# Side-chain changes in a minibinder against UPF0237 protein C815_00485

The binder covered one face of the target's β-sheet, where valine, isoleucine and methionine side chains lay among threonines, with charged residues at the margins and a helical segment to one side. The target was UPF0237 protein C815_00485 from the Terrabacteria group, or possibly one domain of it. Every structure and every effect on binding described here was computed rather than measured.

Target sequence: MKAVITVVGSDRVGILAMIANACATHNVNVLDVSQTIIDGIFTMTMITDCSQVSDFEKFAANMEVLGTENSLIVRVMNQDIFHAMHTI

Starting binder sequence: SNLNVTIFANLPLEKDGKKRDLKVKLKVKKGKPIYEISDSTSFKLEKKEQKKAISKIVKDIMKRVEKIEELSKEDILEIKLELIAELLLFLQMN

A model of the two together, with the target as the first chain:
Amino acid sequence: MKAVITVVGSDRVGILAMIANACATHNVNVLDVSQTIIDGIFTMTMITDCSQVSDFEKFAANMEVLGTENSLIVRVMNQDIFHAMHTI
Amino acid sequence: SNLNVTIFANLPLEKDGKKRDLKVKLKVKKGKPIYEISDSTSFKLEKKEQKKAISKIVKDIMKRVEKIEELSKEDILEIKLELIAELLLFLQMN
């Protein structure tokens, strides 16, 4: 199962390290990382392998809370379920 | 006062003779803003093209959001961040 993680915020210091560490803690493997600045705002998109996650919804909630605690908008979406819904 | 503002933006895109029409509806009301994003076709954008498209439509929408007197600077920044986040997710998934 693959998931897309998006991170948006006005401060970029330590964001990649923080998110990657949280992924490792939840047995989530990071497959691809893309970072850029859009209109002065830091953005990061990660493709992850969540096949070893015991509770995906809890992982997603924990990541979003981590974002809120650090003044970031973090979104987690199951890529495989999303694609299946849109191709039917 | 009861804030209730709806903002529409439309960004026509063209690639290799194919046309795509990226549409955003933003409802700014009491409570959390609501974002609706759609388009008229499904040709994919490369990451560089995504960045350019997001920048254009965000600038258009934020010019109007900034004029809403009921919104603080913090509210305006939060709307901008959320708008970028929703657009990134939409374009990555579509």
């Amino acid at each position: 199962m693959k998931a897309v993680i998006t991170v948006v915020g006005s401060d970029r210091v330590g964001i990649l390290a923080m998110i990657a560490n949280a992924c490792a803690t939840h047995n989530v493997n990071v497959l691809d990382v893309s970072q850029t600045i859009i209109d002065g705002i830091f953005t990061m998109t990660m493709i992850t392998d969540c096949s070893q996650v015991s509770d995906f919804e809890k992982f997603a909630a924990n990541m979003e809370v981590l974002g809120t605690e650090n003044s970031l908008i973090v979104r987690v979406m199951n890529q495989d379920i999303f694609h299946a819904m849109h191709t039917i | 006062s009861n804030l209730n503002v709806t903002i529409f933006a439309n960004l026509p895109l063209e690639k290799d003779g194919k046309k795509r029409d990226l549409k955003v509806k933003l409802k700014v009301k009491k409570g959390k803003p609501i974002y609706e994003i759609s388009d008229s076709t499904s040709f994919k954008l490369e990451k560089k093209e995504q960045k350019k498209a997001i920048s254009k439509i965000v600038k258009d929408i934020m010019k109007r959001v900034e004029k809403i007197e009921e919104l603080s600077k913090e509210d305006i920044l939060e709307i901008k961040l959320e708008l970028i986040a929703e657009l990134l997710l939409f374009l990555q998934m579509n």

The 94-residue minibinder met this surface with two helices. The first lay beside the target strand containing Thr36, and the second crossed the sheet from target Ile41 towards Phe82. Each variant was made from and compared with the best design so far, called the parent.

## Leu81Lys and Gln92Glu

In the binder's second helix, Leu81 had touched target Val8, Gly9, Ile41 and Ile73, and Gln92 had touched Val4 and Thr45. The variant outperformed the starting design in silico and became the parent. Lys81 lost Ile73, Glu92 kept its partners, and binder Lys47 lost a salt bridge to target Asp32. The contacts did not explain the gain, and neither change could be credited alone.

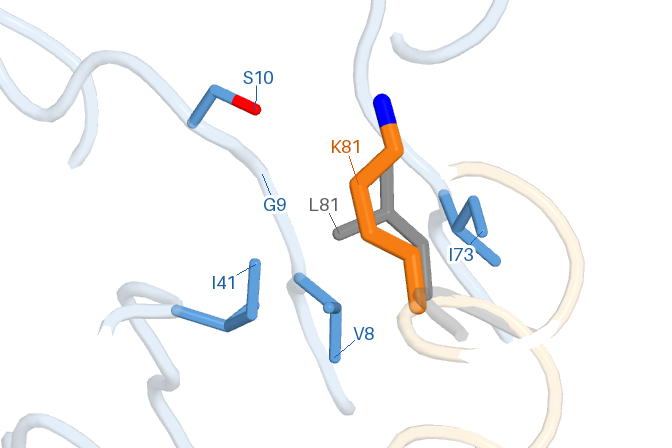
Leu81Lys (old side chain gray, new orange) with target Val8, Gly9, Ile41 and Ile73 (blue). These views use one predicted model apiece and draw its polar contacts as dashes; the text follows the consensus of the predictions, so the two can differ.

## Leu89Met

Further along that helix, Leu89 had rested on target Val4, Thr6 and Met77. Methionine was predicted to improve binding and was carried forward. It kept those contacts and also reached target Arg75, probably because its longer, unbranched chain could extend across the sheet.

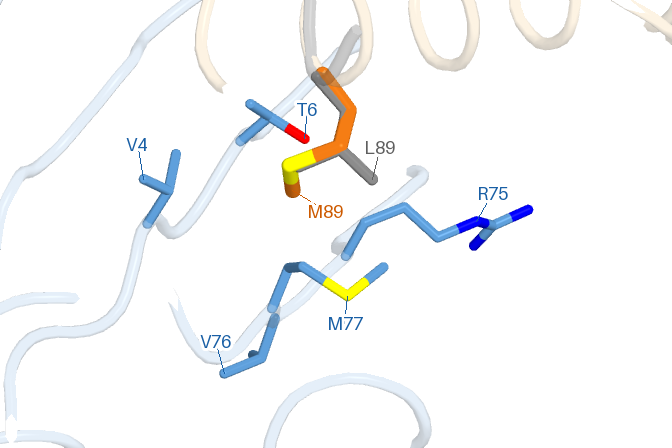
Leu89Met with target Val4, Thr6, Arg75 and Met77.

## Leu45Phe and Met89Leu

Leu45, in a binder loop, had made no persistent target contact, whereas Met89 had spanned target Val4, Thr6, Arg75 and Met77. Predicted affinity decreased sharply. Leu89 gave up Arg75 and Phe45 gained no partner. Undoing the previous change probably explained part of the loss, and the bulky ring may also have disturbed the binder itself.

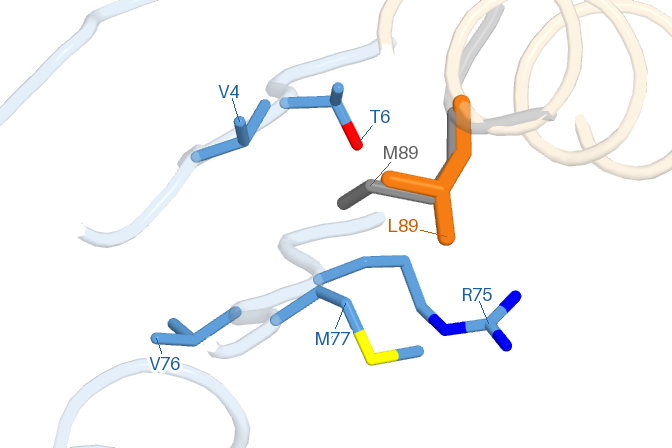
Met89Leu with target Val4, Thr6, Arg75 and Met77.

## Lys51Asn and Val58Arg

In the binder's first helix, Lys51 had hydrogen-bonded to target Thr36 and the Ile37 backbone, while Val58 had grazed Asp39. The predicted effect was negative. Asn51 merely touched target Ile38, and Arg58 formed a salt bridge with Asp39. Asparagine was probably too short to reproduce lysine's bonds, and the new charge pair apparently did not compensate.

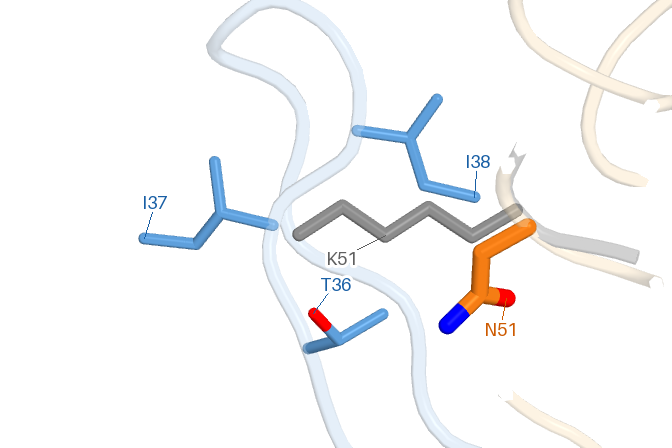
Lys51Asn beside target Thr36, Ile37 and Ile38.

## Ile84Gln and Met93Tyr

In the second helix, binder Ile84 had lain against target Val8 and Ile41, and Met93 against Val4, Met77, Gln79 and Phe82. This variant greatly underperformed in silico. The binder shifted, with Gln84 leaving Val8 and hydrogen-bonding to the Ile41 backbone, and Tyr93 lying on target Phe82, His83 and Thr87. A polar amide and a rigid ring may both have fitted the hydrophobic sheet poorly.

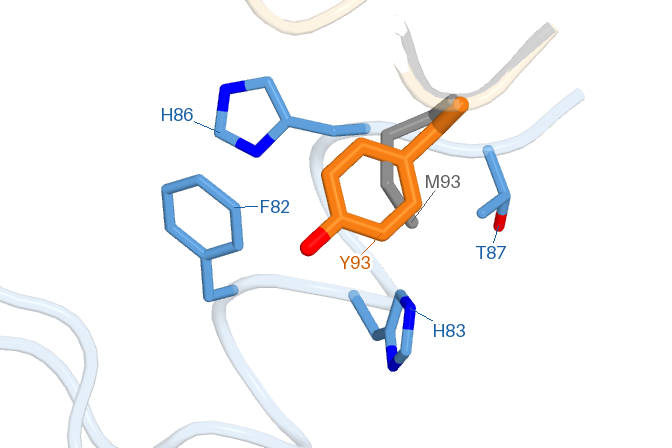
Met93Tyr near target Phe82, His83, His86 and Thr87, with the old binder laid onto the new pose.

## Leu88Tyr and Met89Phe

Binder Leu88 had contacted target Thr6 and Thr43, next to Met89 on the sheet. The pair was predicted to impair binding severely. Tyr88 hydrogen-bonded to target Thr45 but left Thr6, and Phe89 retained only Met77. Binder Ile84 and Glu92 also lost contacts, suggesting that the rings held the helix away from the sheet.

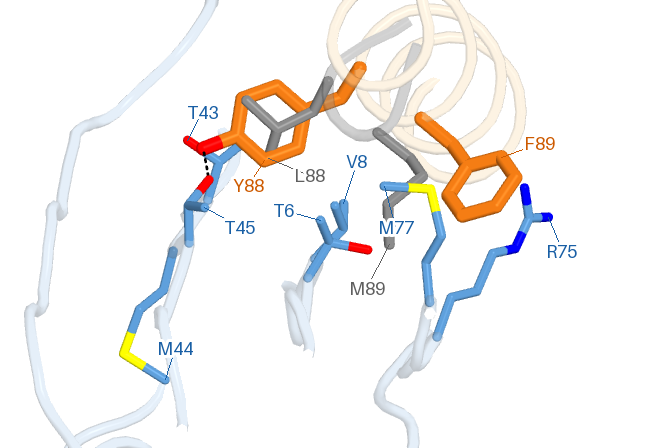
Leu88Tyr and Met89Phe with target Thr6, Thr43, Thr45, Arg75 and Met77.

## Lys81Met and Asn94Phe

Binder Lys81 had touched target Val8, Gly9 and Ile41, and the terminal Asn94 had touched Phe82. Predicted affinity decreased. Met81 added target Ile73 and Phe94 stayed on Phe82, but binder Met89 and Met93 lost target Val4, and Leu88 lost Thr6. Extra hydrophobic bulk at the two sites may have unsettled the packing between them.

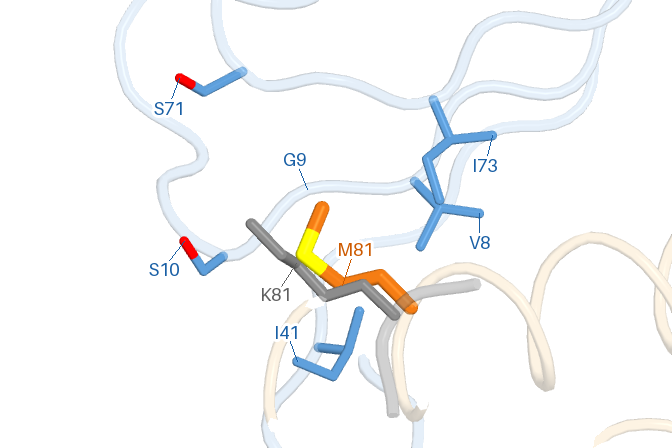
Lys81Met among target Val8, Gly9, Ile41 and Ile73.

## Ser55Glu and Phe90Trp

Ser55, in the binder's first helix, had brushed target Ile38, while Phe90, in the second, had no lasting target contact. The predicted effect was positive, and both changes entered the parent. Glu55 only skimmed target Ile37 and Ile38, and Trp90 found no steady partner, but binder Asn94 gained a hydrogen bond to target His86. The benefit may therefore have been indirect, and could not be assigned to either change.

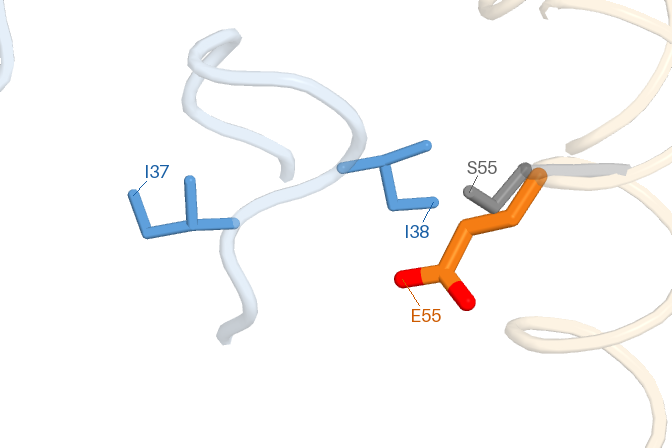
Ser55Glu beside target Ile37 and Ile38.

## Lys81Gln

Binder Lys81 had remained against target Val8, Gly9 and Ile41. With glutamine, predicted affinity was essentially unchanged, and the parent kept lysine. Gln81 still touched Val8 and Ile41, which suggested that the positive charge mattered little here.

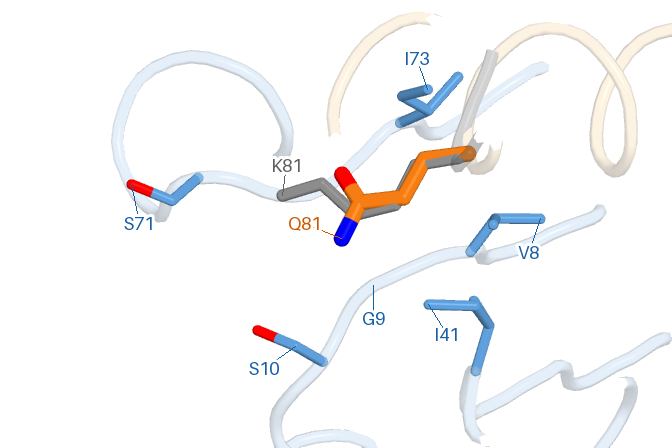
Lys81Gln with target Val8, Gly9, Ile41 and Ile73.

## Leu88Ile and Met93Arg

In the parent, Leu88 had touched target Thr6, and Met93 had joined Val4 and Met77 on the target's sheet to Gln79 and Phe82 on its helix. The variant underperformed in silico. Ile88 added target Thr43, but Arg93 kept only Met77, and binder Glu86 lost its salt bridge to target Arg75. A charged group was probably a poor substitute for methionine in this largely nonpolar site.

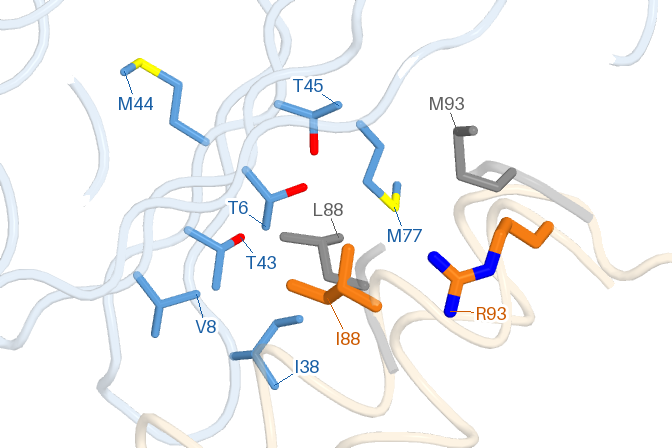
Met93Arg and Leu88Ile with target Thr6, Thr43, Thr45 and Met77.

## Ala85Phe and Met93Val

Binder Ala85 had sat against target Val8 and Ile73, and Met93 between the target's sheet and helix. These changes were predicted to impair binding. Phe85 additionally reached target Thr6 and Arg75, but Arg75 lost its salt bridge to binder Glu86, and Val93 touched only target His86. The ring may have crowded the charge pair, while valine seemed too short to reach the sheet.

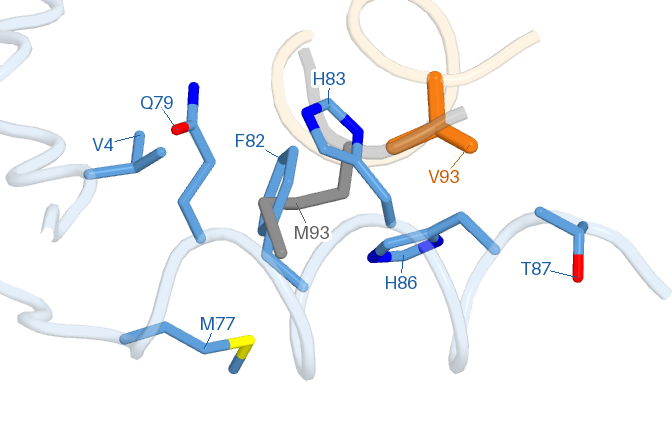
Met93Val with target Val4, Met77, Gln79, Phe82 and His86.

## Lys47Asp and Leu88Met

Lys47, in the binder's first helix, had leaned on target Ser34, and Leu88 on Thr6. The predicted effect was strongly negative. The binder could not be placed reliably, so its new contacts were unknown. Repulsion between Asp47 and target Asp32, an earlier partner of Lys47, was one possible cause.

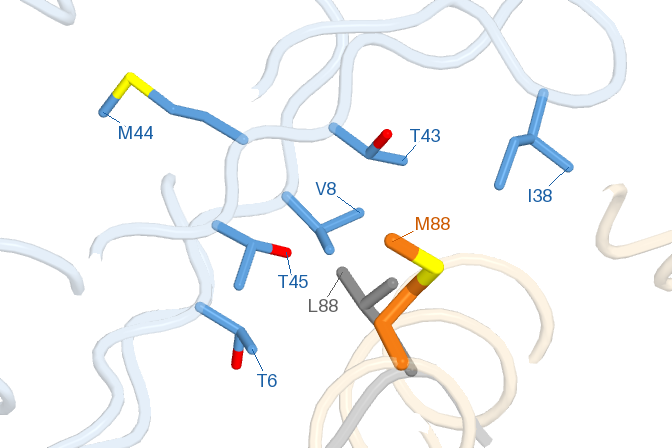
Leu88Met with target Thr6, Val8, Thr43 and Thr45.

## Glu82Ser and Glu92Gly

Along the second helix, binder Glu82 had contacted target Ile73, and Glu92 had contacted Val4 and Thr45. A large decrease in predicted affinity followed. Ser82 scarcely reached Ile73, Gly92 only grazed target Gln79, and binder Asn94 lost its bond to target His86. The glutamates had probably supplied useful packing through their carbon chains, and glycine may also have weakened the helix.

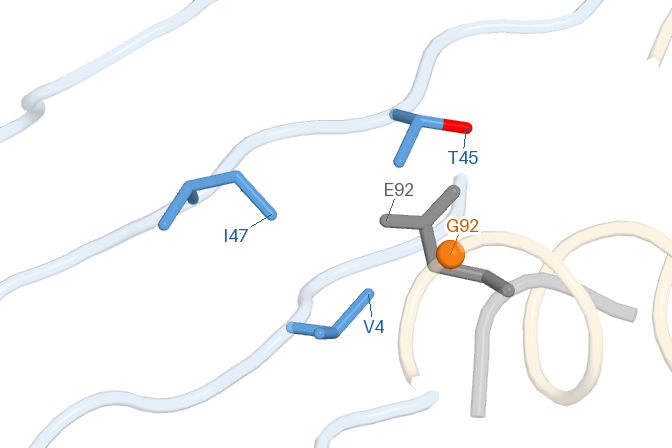
Glu92Gly with target Val4, Thr45 and Ile47.

## Lys44His and Lys81Phe

The binder loop residue Lys44 had no stable target partner, while Lys81 had lain on target Val8, Gly9 and Ile41. In silico, the variant underperformed by a wide margin. His44 stayed uninvolved and Phe81 lost Val8. Hydrogen bonds from binder Lys51 to target Thr36 and from binder Lys80 to the target Asp39 backbone also disappeared, perhaps because the ring disturbed the seating of both helices.

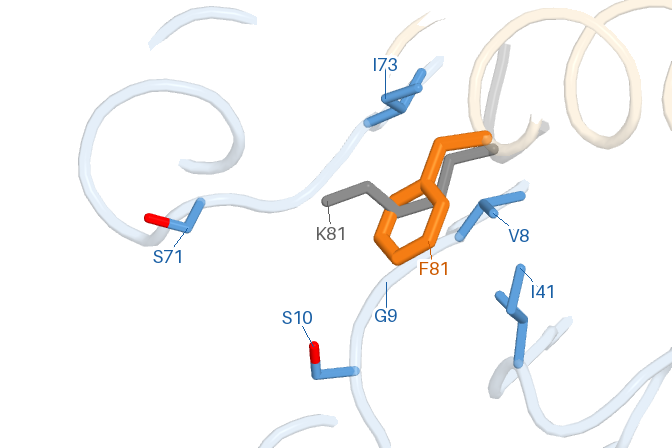
Lys81Phe among target Val8, Gly9, Ile41 and Ile73.

## Glu86Asp and Met89Leu

Binder Glu86 had formed a salt bridge with target Arg75, which Met89 had touched along with Val4, Thr6 and Met77. Together the changes were predicted to impair binding. Both new residues kept these partners, although binder Asn94 lost its bond to target His86. The local contacts did not explain the result, but it agreed with the earlier advantage of methionine over leucine.

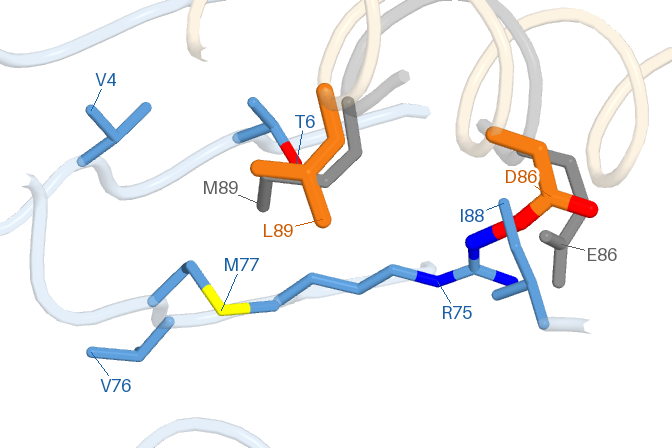
Met89Leu and Glu86Asp with target Val4, Thr6, Arg75 and Met77.

## Glu86Asp and Glu92Lys

The parent's Glu86 had paired with target Arg75, and its Glu92 had rested on Val4 and Thr45. The effect on predicted binding was negative. Asp86 kept the salt bridge, and Lys92 added target Ile47, so no lost contact accounted for the decline. Either the shorter acid or the reversed charge could have been responsible.

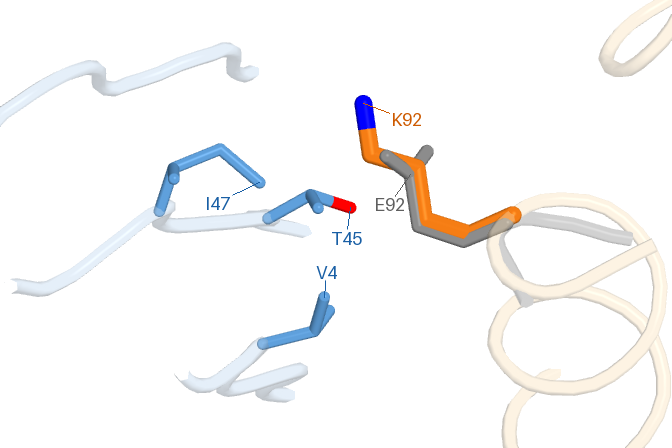
Glu92Lys with target Val4, Thr45 and Ile47.

## Met89Gln and Asn94Tyr

Binder Met89 had covered target Val4, Thr6, Arg75 and Met77, while Asn94 had touched Phe82 and hydrogen-bonded to His86. Predicted affinity decreased with this pair. Gln89 retained only Met77, and Tyr94 only Phe82. Although similar to methionine in length, glutamine was probably too polar for this patch, and the missing terminal bond may have added to the cost.

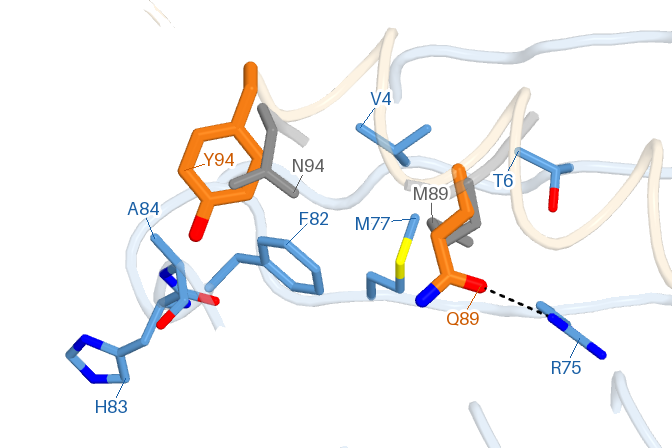
Met89Gln and Asn94Tyr with target Val4, Thr6, Arg75, Met77 and Phe82.

## Ile7Val and Met89Leu

Ile7, in the binder's first strand, had made no regular target contact, whereas Met89 had stretched from target Val4 to Arg75. This variant underperformed the parent in silico. Val7 gained no partner, Leu89 touched only target Thr6 and Met77, and binder Asn94 lost its bond to target His86. Leucine's shorter reach was a likely cause, though an effect of Val7 could not be excluded.

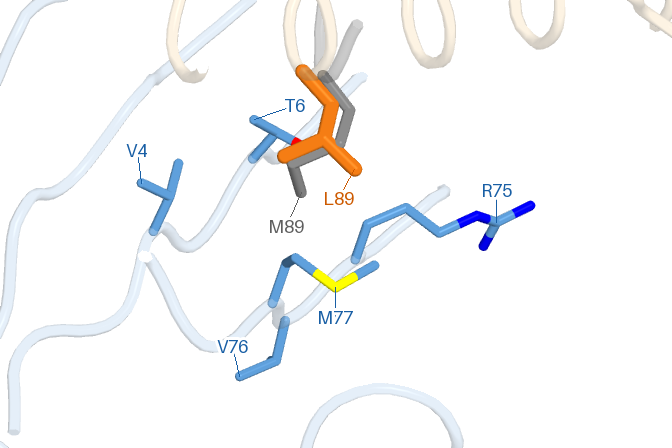
Met89Leu beside target Val4, Thr6, Arg75 and Met77.

## Met89Ile

Binder Met89, which had lain across target Val4, Thr6, Arg75 and Met77, was changed alone. Isoleucine was predicted to impair binding. It lost Val4 and Arg75, suggesting that hydrophobicity was insufficient without the reach and flexibility of an unbranched chain.

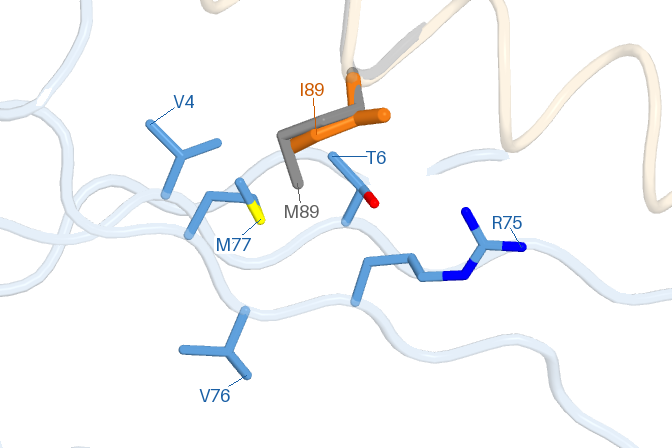
Met89Ile with target Val4, Thr6, Arg75 and Met77.

## The final design and the target's preferences

The best design carried Ser55Glu, Leu81Lys, Leu89Met, Phe90Trp and Gln92Glu. It far outperformed the starting design in silico, and its interface was predicted with confidence. Of these changes, only Leu89Met was shown to help the prediction on its own.

Final binder sequence: SNLNVTIFANLPLEKDGKKRDLKVKLKVKKGKPIYEISDSTSFKLEKKEQKKAIEKIVKDIMKRVEKIEELSKEDILEIKKELIAELLMWLEMN

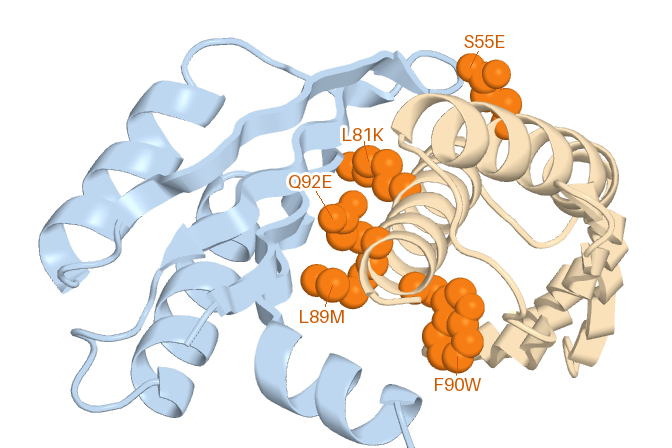
The final complex, with the target pale blue, the binder pale orange and side chains that differ from the start as orange spheres.

The predictions favored a helix lying close against the target's sheet and presenting nonaromatic, hydrophobic side chains. On the binder, these were Ile84 and the small Ala85 over target Val8, Leu88 over Thr6, and flexible methionines at 89 and 93 around Val4 and Met77. The evidence was clearest at binder position 89, where methionine was preferred to both leucine and isoleucine in single changes. Position 81 accepted a long polar residue, either lysine or glutamine.

Around this core, the predictions favored keeping the binder's polar contacts: Lys51 with target Thr36 and Ile37, Lys80 with Asp39, Glu86 with Arg75, and Asn94 with His86. They also favored retaining binder Lys47, Glu82 and Glu92. Variants fared worse when they put aromatic rings on the contact face of the second helix, made positions 84, 89 or 93 polar, or shortened the side chains at the rim, although most of that evidence came from paired changes. An added hydrogen bond or salt bridge did not rescue predicted binding when established contacts across the sheet were given up.